# A helical minibinder against a YybH family protein

The target is a YybH family protein from Pseudomonadota, possibly one domain of it: MTMPKLSMTRRDAISALGAAAFAGATGTTALAQSAPTTRKIAVRPHQIVERVAEFMANRDLEGVVSMFHPDVRIALDPDNAEPVVGHDAVREIFAGPCEARAILKARVTGEMINGDMALLQGDWTMEGQDGTPMGGGTSTEVAKQLPNGGWTYFIDCPISVPKPVRG

The starting binder has 69 residues: MREERLRRILRQYFIALEDLEIILRFFDEYYRRNGGLSEEAREDLRSIVRMYGRRLRRLAREYREVARE

Backbone model:
């Protein structure tokens, strides 16, 4: 009866995040001595998703990965609860969207901070450059602060509990 | 193999338990440091507990079903 097209099925979200991963990268020796610019960090927990969106817009997959804790757990689909763990999993999830420069729009609707940990809730959508829907949902994350001061996702549930539509 | 499927289900179950424990400890520590939880935070806690409750119950059912074959 209820047919919310924007709630996205778990398979649609997984397909959108994992499509078109071509590993044709040509190695380049990086010399960083004259420009020790570190990759931009999230200095506040609510900035993590903004950094992810910025890194994807620039096809910077390692930037996206840096927004996740090395031991991150991602529960992509609550109905198929096989969480993925770690940075290699993040690379697999975001390789396609990052190559496509997918447009991630998000709004943090809740933020609780306690020391080096935070709990985040939000709403997000992802679409291709041509406007094709690639995913969306209500997210819940635990963020953890790294020793360098940067905030990263430690537990990520990008499609958490369905909630009533807010007016 | 059935045994491998059972191990995968158990691993998923324990990861979900560990994650829920981390979240519950976060709420408990926050409560103690801040003297309580707002209504919004309490609703968030209930929602998260429901999410993990559904996940854990589903995994337990799957384990029992695979173990019975």
């Amino acid at each position: 009866m209820t047919m919310p097209k924007l709630s996205m099925t778990r398979r649609d979200a997984i397909s959108a995040l994992g499509a078109a991963a071509f590993a044709g990268a040509t190695g380049t020796t990086a010399l960083a001595q004259s420009a020790p610019t570190t990759r931009k960090i999230a200095v506040r927990p609510h900035q993590i998703v903004e950094r992810v969106a910025e890194f994807m817009a620039n096809r910077d997959l390692e930037g996206v990965v840096s927004m996740f804790h090395p031991d991150v757990r991602i529960a992509l689909d609550p109905d198929n609860a096989e969480p993925v763990v770690g940075h290699d999993a993040v690379r697999e999830i975001f390789a396609g969207p990052c190559e496509a420069r997918a447009i991630l729009k998000a709004r943090v609707t809740g933020e609780m901070i306690n020391g080096d940990m935070a709990l985040l809730q939000g709403d997000w959508t992802m679409e291709g450059q041509d406007g094709t829907p690639m995913g969306g949902g209500t997210s819940t994350e635990v963020a953890k602060q790294l020793p360098n001061g940067g905030w990263t996702y430690f537990i990520d549930c990008p499609i958490s509990v369905p909630k009533p539509v807010r007016g | 193999m059935r045994e491998e499927r059972l191990r995968r289900i158990l691993r998923q179950y324990f990861i979900a338990l560990e994650d829920l424990e981390i979240i519950l400890r976060f709420f408990d520590e926050y409560y103690r440091r801040n003297g309580g939880l707002s209504e919004e935070a309490r609703e968030d806690l209930r929602s998260i507990v429901r999410m993990y409750g559904r996940r854990l119950r589903r995994l337990a059912r799957e384990y029992r079903e695979v173990a019975r074959e």

Let's begin with the site. The binder lays two helices across target strands that display M112, L119, V142 and I155, with R73 to one side. Target loops around P78, P83 and K163 form the rim. Every residue we name above position 69 belongs to the target, and the rest belong to the binder.

All structures here are computed, and each verdict reflects a predicted interface, with no affinity ever measured. Each round modifies the baseline, our best design so far.

## The two helices and the target's strands

Round 1 combines Q12Y, D19L, R55W and R58H. The binder's Q12 rests on the target's E82 and P83, while D19 forms a salt bridge with R73 and touches I155. R55 grazes P78, and R58 hydrogen-bonds to the backbone of P78 and D79. The variant ranks far worse, with no reliable placement on the target. Leucine cannot keep the salt bridge, but that is only one possible cause.

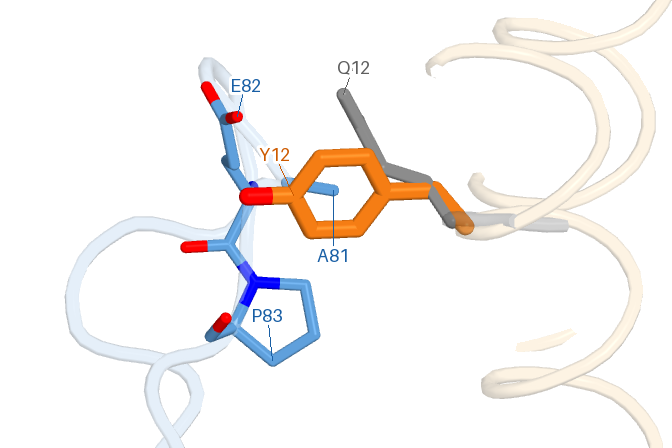
Q12Y laid onto the baseline pose near A81, E82 and P83, with old side chains gray, new ones orange and target residues blue. Only one of the repeated predictions is pictured each time, with dashes for its possible hydrogen bonds; the discussion ignores those that don't recur across predictions.

Round 2 makes one replacement, I23Y, where isoleucine sits against the target's V142. This is predicted to impair binding. Tyrosine reaches further, adding L119, T140 and I155, while D19 stops packing against R73. The ring may be too bulky here: touching more need not mean fitting better.

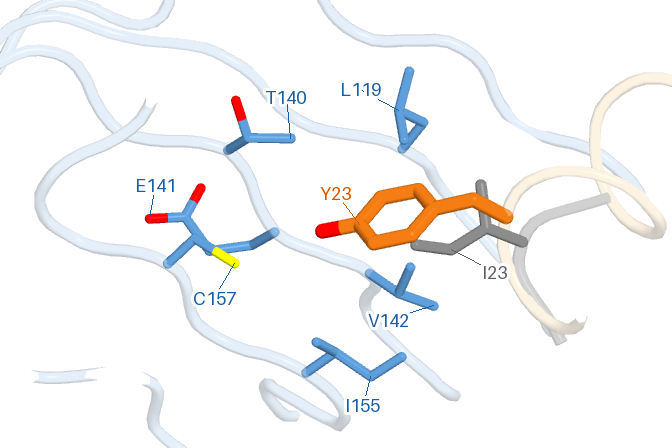
I23Y among the target's L119, T140, V142 and I155.

Round 3 brings Q12M, D19Q, E40S and M51I. Besides the contacts we know at 12 and 19, E40 brushes the target's T109, and M51 lies on C157 and S160. The predicted loss is large, and the model finds no convincing pose. Position 19 has again lost its charge, though the other replacements may contribute.

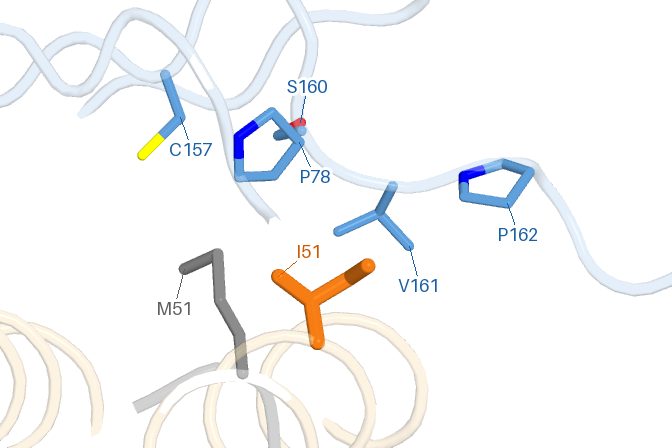
M51I near the target's P78, C157 and S160.

Round 4 tries D19E, I22Y, Y52F and R54N. D19 and I22 both touch the target's I155, Y52 skims it, and R54 just reaches V161 and P162. This design ranks much worse and has no dependable pose. Keeping an acid at 19 is therefore no guarantee. Glutamate's extra length or tyrosine's bulk could be the trouble.

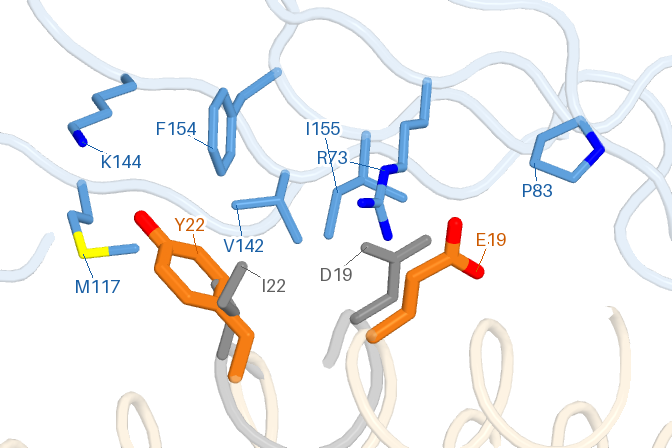
I22Y and D19E near the target's R73, F154 and I155.

In round 5, D19G, I23Y and M51I alter the residues facing the target's R73, V142 and C157, respectively. Binding is predicted to suffer badly, and the placement is uncertain. I23Y already carries a cost, and glycine probably adds to it by removing the salt bridge and loosening the helix.

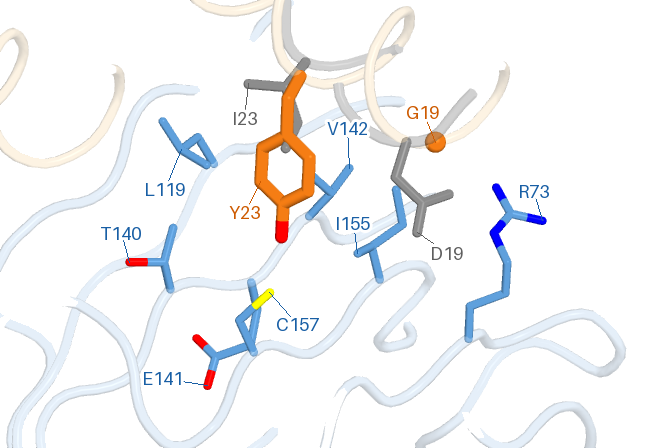
I23Y and D19G near the target's R73, V142 and I155.

## The surface around M112

Round 6 combines I15A, L37F, E40R and D44S. I15 rests on the target's P83, L37 and E40 lightly touch M112 and T109, and D44 meets Q121 while pairing with K163. The result is a large predicted loss. The binder shifts, A15 hardly reaches P83, and F37 finds no lasting partner. R40 hydrogen-bonds to the T109 backbone and S44 to Q121, but these bonds apparently cannot offset the lost packing and charge pairing.

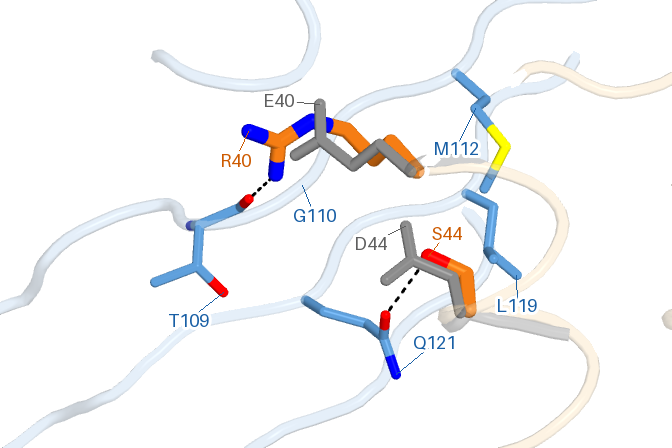
D44S and E40R near the target's T109 and Q121, with the old binder laid onto the new pose.

Round 7 offers D19N, Y30F and R33K. D19 pairs with the target's R73, Y30 covers M112 and I113, and R33 hydrogen-bonds to N114. The set ranks worse. N19 keeps I155 but trades the salt bridge for a hydrogen bond, F30 loses I113, and K33 only grazes N114. Three small concessions may be adding up.

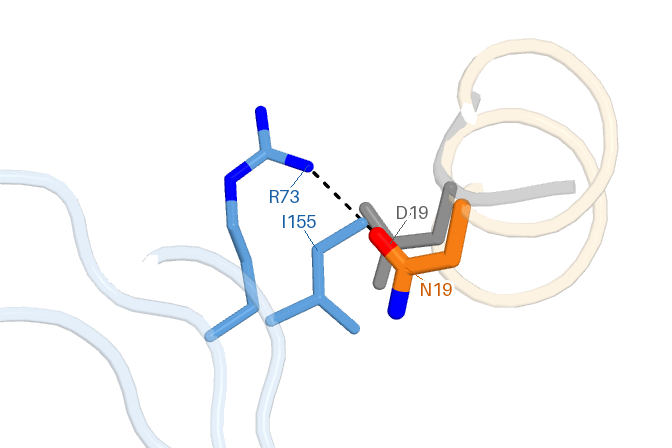
D19N beside the target's R73 and I155.

Round 8 introduces F26W, F27M, E40N and R54L. F26 nestles among the target's M112, N114, M117, A118 and L119, and F27 shares M112 and L119. E40 and R54 make only glancing contact. The changes are predicted to be very harmful, leaving no trustworthy pose. Perhaps this largely hydrophobic patch needs the shape of the two phenylalanines, though neither is tested alone.

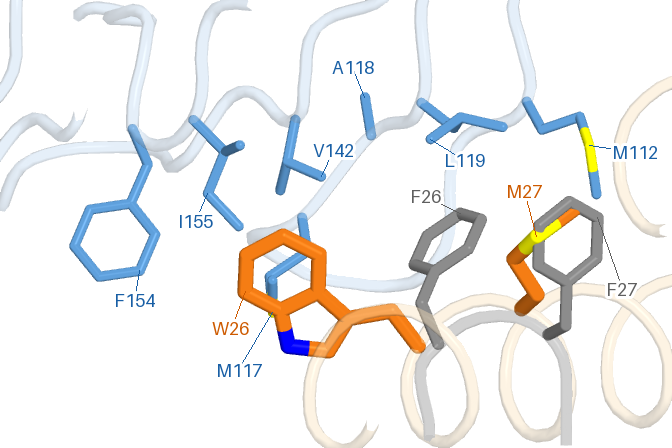
F26W and F27M laid onto the baseline pose near the target's M112, M117 and L119.

## The strands and their bordering loops

Round 9 uses I22V, E40D, M51E and Y52E. I22 leans on the target's I155 and M51 on C157 and S160, while E40 and Y52 touch lightly. The variant ranks far below the baseline and cannot be placed with confidence. Two new acids facing the nonpolar surface around C157 are a plausible reason, since burying charge is costly.

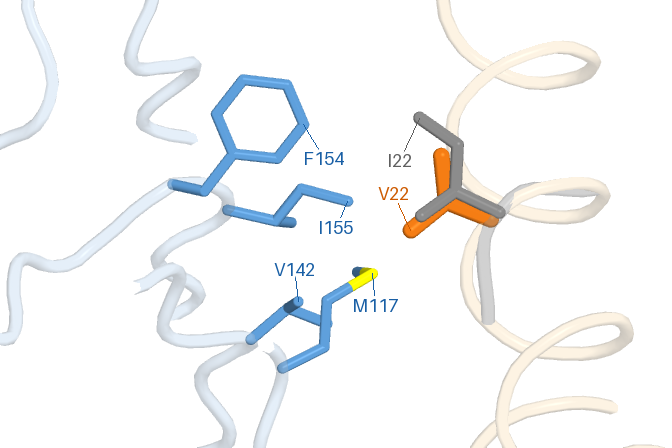
I22V laid onto the baseline pose near the target's V142, F154 and I155.

Round 10 is Q12A alone, at the glutamine lying against the target's E82 and P83. It is predicted to improve binding and becomes the baseline. Alanine keeps only E82, and D19 retains its salt bridge to R73 but no longer packs against it. These contacts don't explain the gain. A small, helix-favoring residue may simply sit more easily beside this loop.

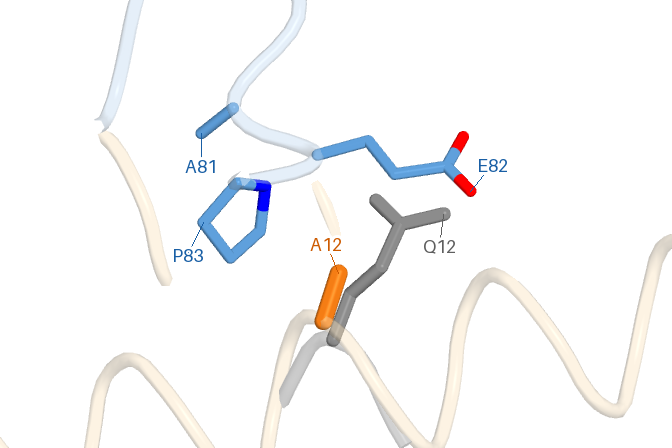
Q12A beside the target's A81, E82 and P83.

Round 11 adds D19S, Y52H and R55H. D19 holds the target's R73, Y52 skims I155 and C157, and R55 now rests on A81. We get a large predicted loss. The pose moves, S19 keeps only I155, and H55 lies on P78 and I159, which H52 also brushes. Losing the R73 salt bridge may help unseat the binder.

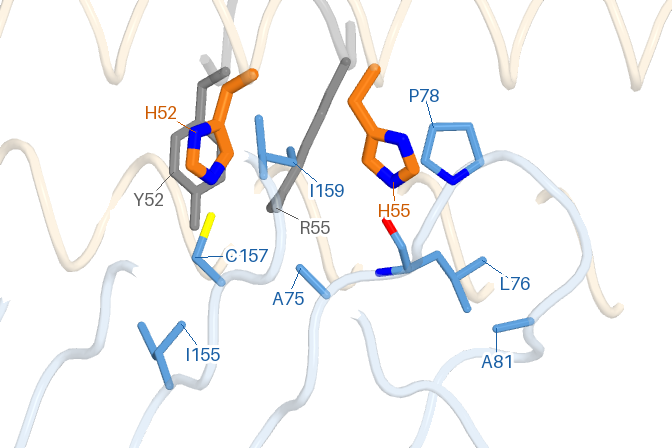
R55H and Y52H near the target's P78, C157 and I159.

Round 12 makes F27R, Y30F and E43N. F27 covers the target's M112 and L119, Y30 touches M112, and E43 has no regular partner. This ranks far worse. The binder shifts, and F30 stays on M112, but neither R27 nor N43 holds a contact. Exchanging a hydrophobic ring for a charge at 27 is the likeliest cause.

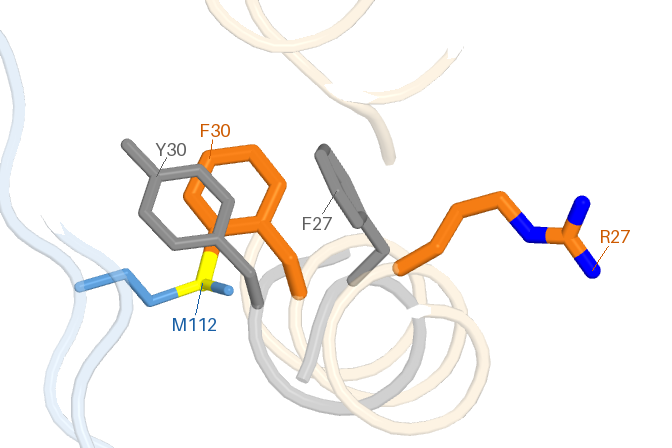
Y30F and F27R near the target's M112, with the old binder laid onto the new pose.

## Along helix 2

Round 13 tests A41E, E43M and R54N. A41 touches the target's M112, E43 is free, and R54 grazes D79 and V161. Together they are predicted to be harmless, with no gain, so the baseline stays. E41 still meets M112, while M43 and N54 have no steady partners. These positions seem peripheral enough to accept different chemistry.

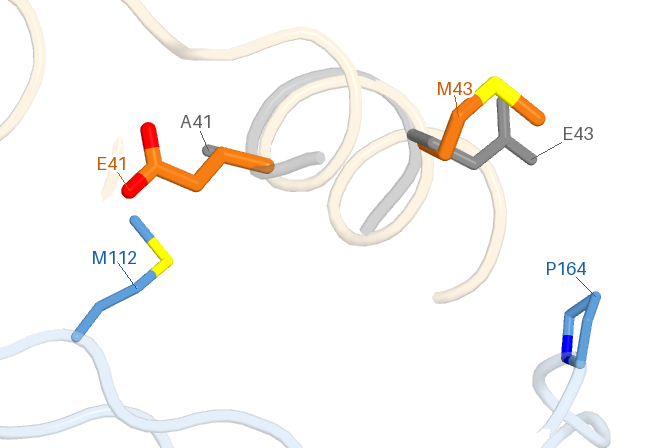
A41E and E43M near the target's M112 and P164.

Round 14 brings E29D, M51W and E62I. E29 brushes the target's N114, M51 lies on C157, S160 and V161, and E62 makes no lasting contact. The trio ranks better, and all three are carried forward. D29 still brushes N114, W51 spreads over P78, C157, P158 and I159, and I62 picks up A81. Added nonpolar contact with the loops could explain the gain, but we cannot credit one replacement.

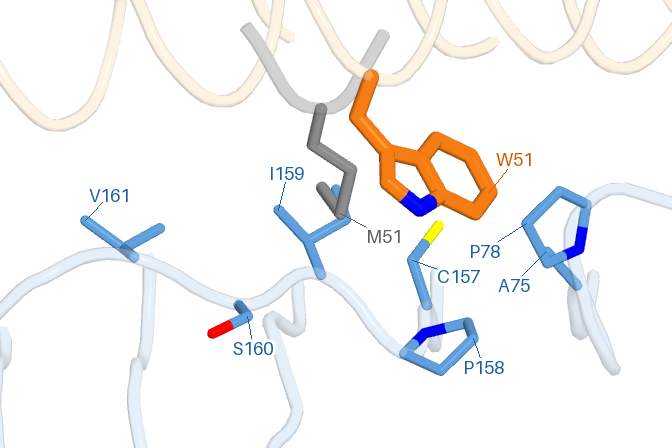
M51W among the target's P78, C157, P158 and I159.

Round 15 combines R8V, I48L and W51F. R8 rests on the target's E82 and P83 and forms a salt bridge with E82. I48 touches L119 and I159, and W51 spans P78 and C157 through I159. The prediction is impaired binding. V8 keeps the packing without the bridge, L48 exchanges I159 for T140, and F51 exchanges I159 for A75. I23 also loses V142. The missing charge pair or altered packing could be responsible.

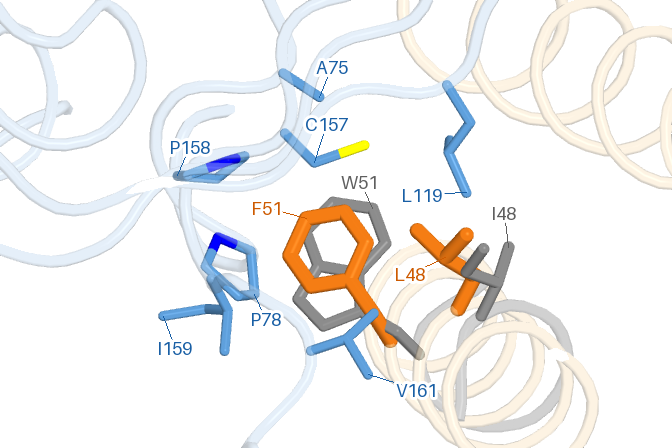
W51F and I48L near the target's P78, L119 and C157.

Round 16 isolates R58S, where arginine lies on the target's P78 and pairs with D79. The ranking is essentially unchanged, and we keep the baseline. Serine hydrogen-bonds to D79, and the binder's R61 takes over the salt bridge, which probably compensates.

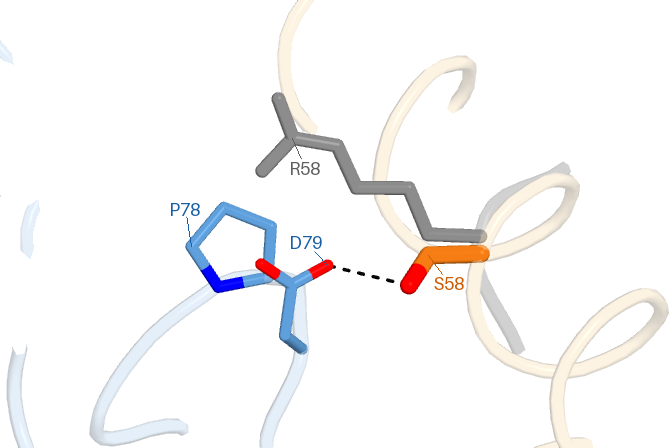
R58S beside the target's P78 and D79.

Round 17 isolates W51A, removing the ring that covers the target's P78, C157, P158 and I159. It ranks about the same, so tryptophan stays. Alanine retains only I159, while Y52 gains P158, I22 gains M117, and D44 hydrogen-bonds to Q121. Other residues may be making up the difference, which cautions us against crediting the ring for round 14.

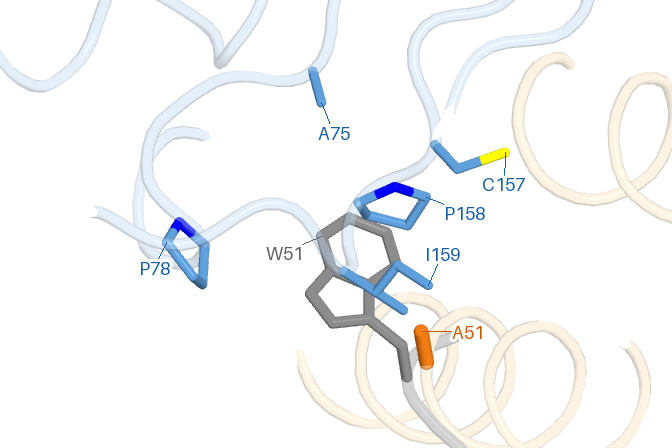
W51A near the target's P78, C157 and I159.

Round 18 tries Y31E, A41Q, D44S and Y52W. Y31 has no steady partner, A41 touches the target's M112, D44 meets V161 and pairs with K163, and Y52 skims I155, C157 and I159. This is a predicted gain, and all four are kept. E31 remains free, Q41 stays on M112, S44 hydrogen-bonds to Q121, and W52 settles onto I155 and C157. Fuller hydrophobic packing may outweigh the salt bridges that positions 40 and 44 lose with K163, though no replacement is isolated. Notice that D44S also appears in round 6, with different companions and the opposite result.

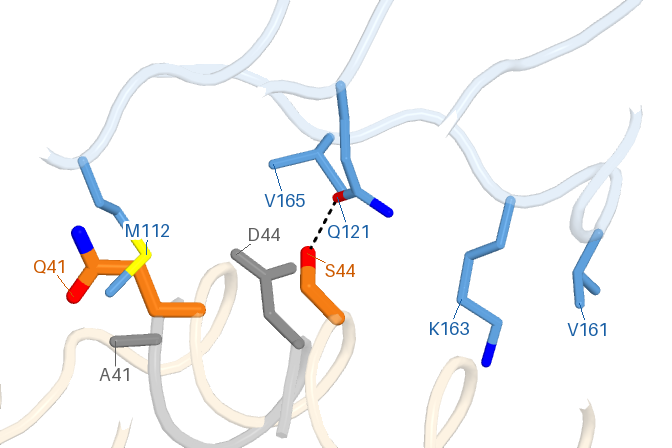
D44S and A41Q near the target's M112, Q121 and K163.

## The whole interface

Round 18 gives us the best design overall: MREERLRRILRAYFIALEDLEIILRFFDDYERRNGGLSEEQRESLRSIVRWWGRRLRRLARIYREVARE

It carries Q12A, E29D, Y31E, A41Q, D44S, M51W, Y52W and E62I. It ranks far better than the start, and its predicted interface is confident.

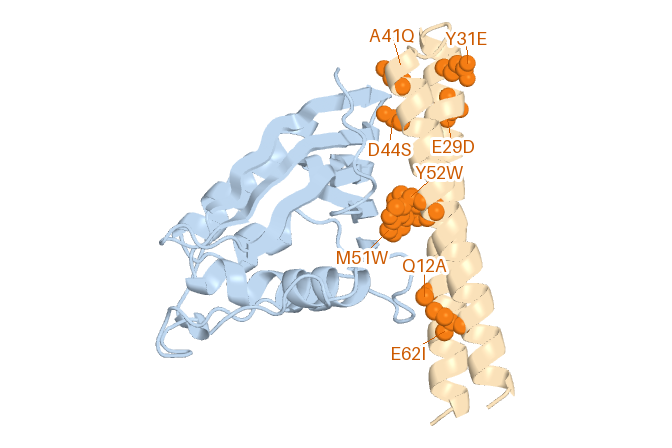
The final complex, target pale blue and binder pale orange, with side chains that differ from the start as orange spheres.

So what does this target want? The predictions favor a hydrophobic center. The binder's F26, F27 and Y30 cover the target's M112 patch, I22 and I23 meet I155 and V142, and I48 lies on L119. W52 on I155 and C157 and I62 on A81 extend that surface, although each arrives alongside other replacements.

Around the center, the predictions favor polar partners: the binder's E18 and D19 for R73, R8 for E82, R33 for N114 and S44 for Q121. Every variant that replaces D19 ranks worse, though none changes it alone. Alanine is preferred to glutamine at 12. Position 58 tolerates serine, and 51 accepts either tryptophan or alanine.

The predictions argue against tyrosine at 23 and, less directly, against disturbing D19, reshaping the phenylalanine pair, or putting charge at 27, 51 or 52, where the binder faces nonpolar target surface.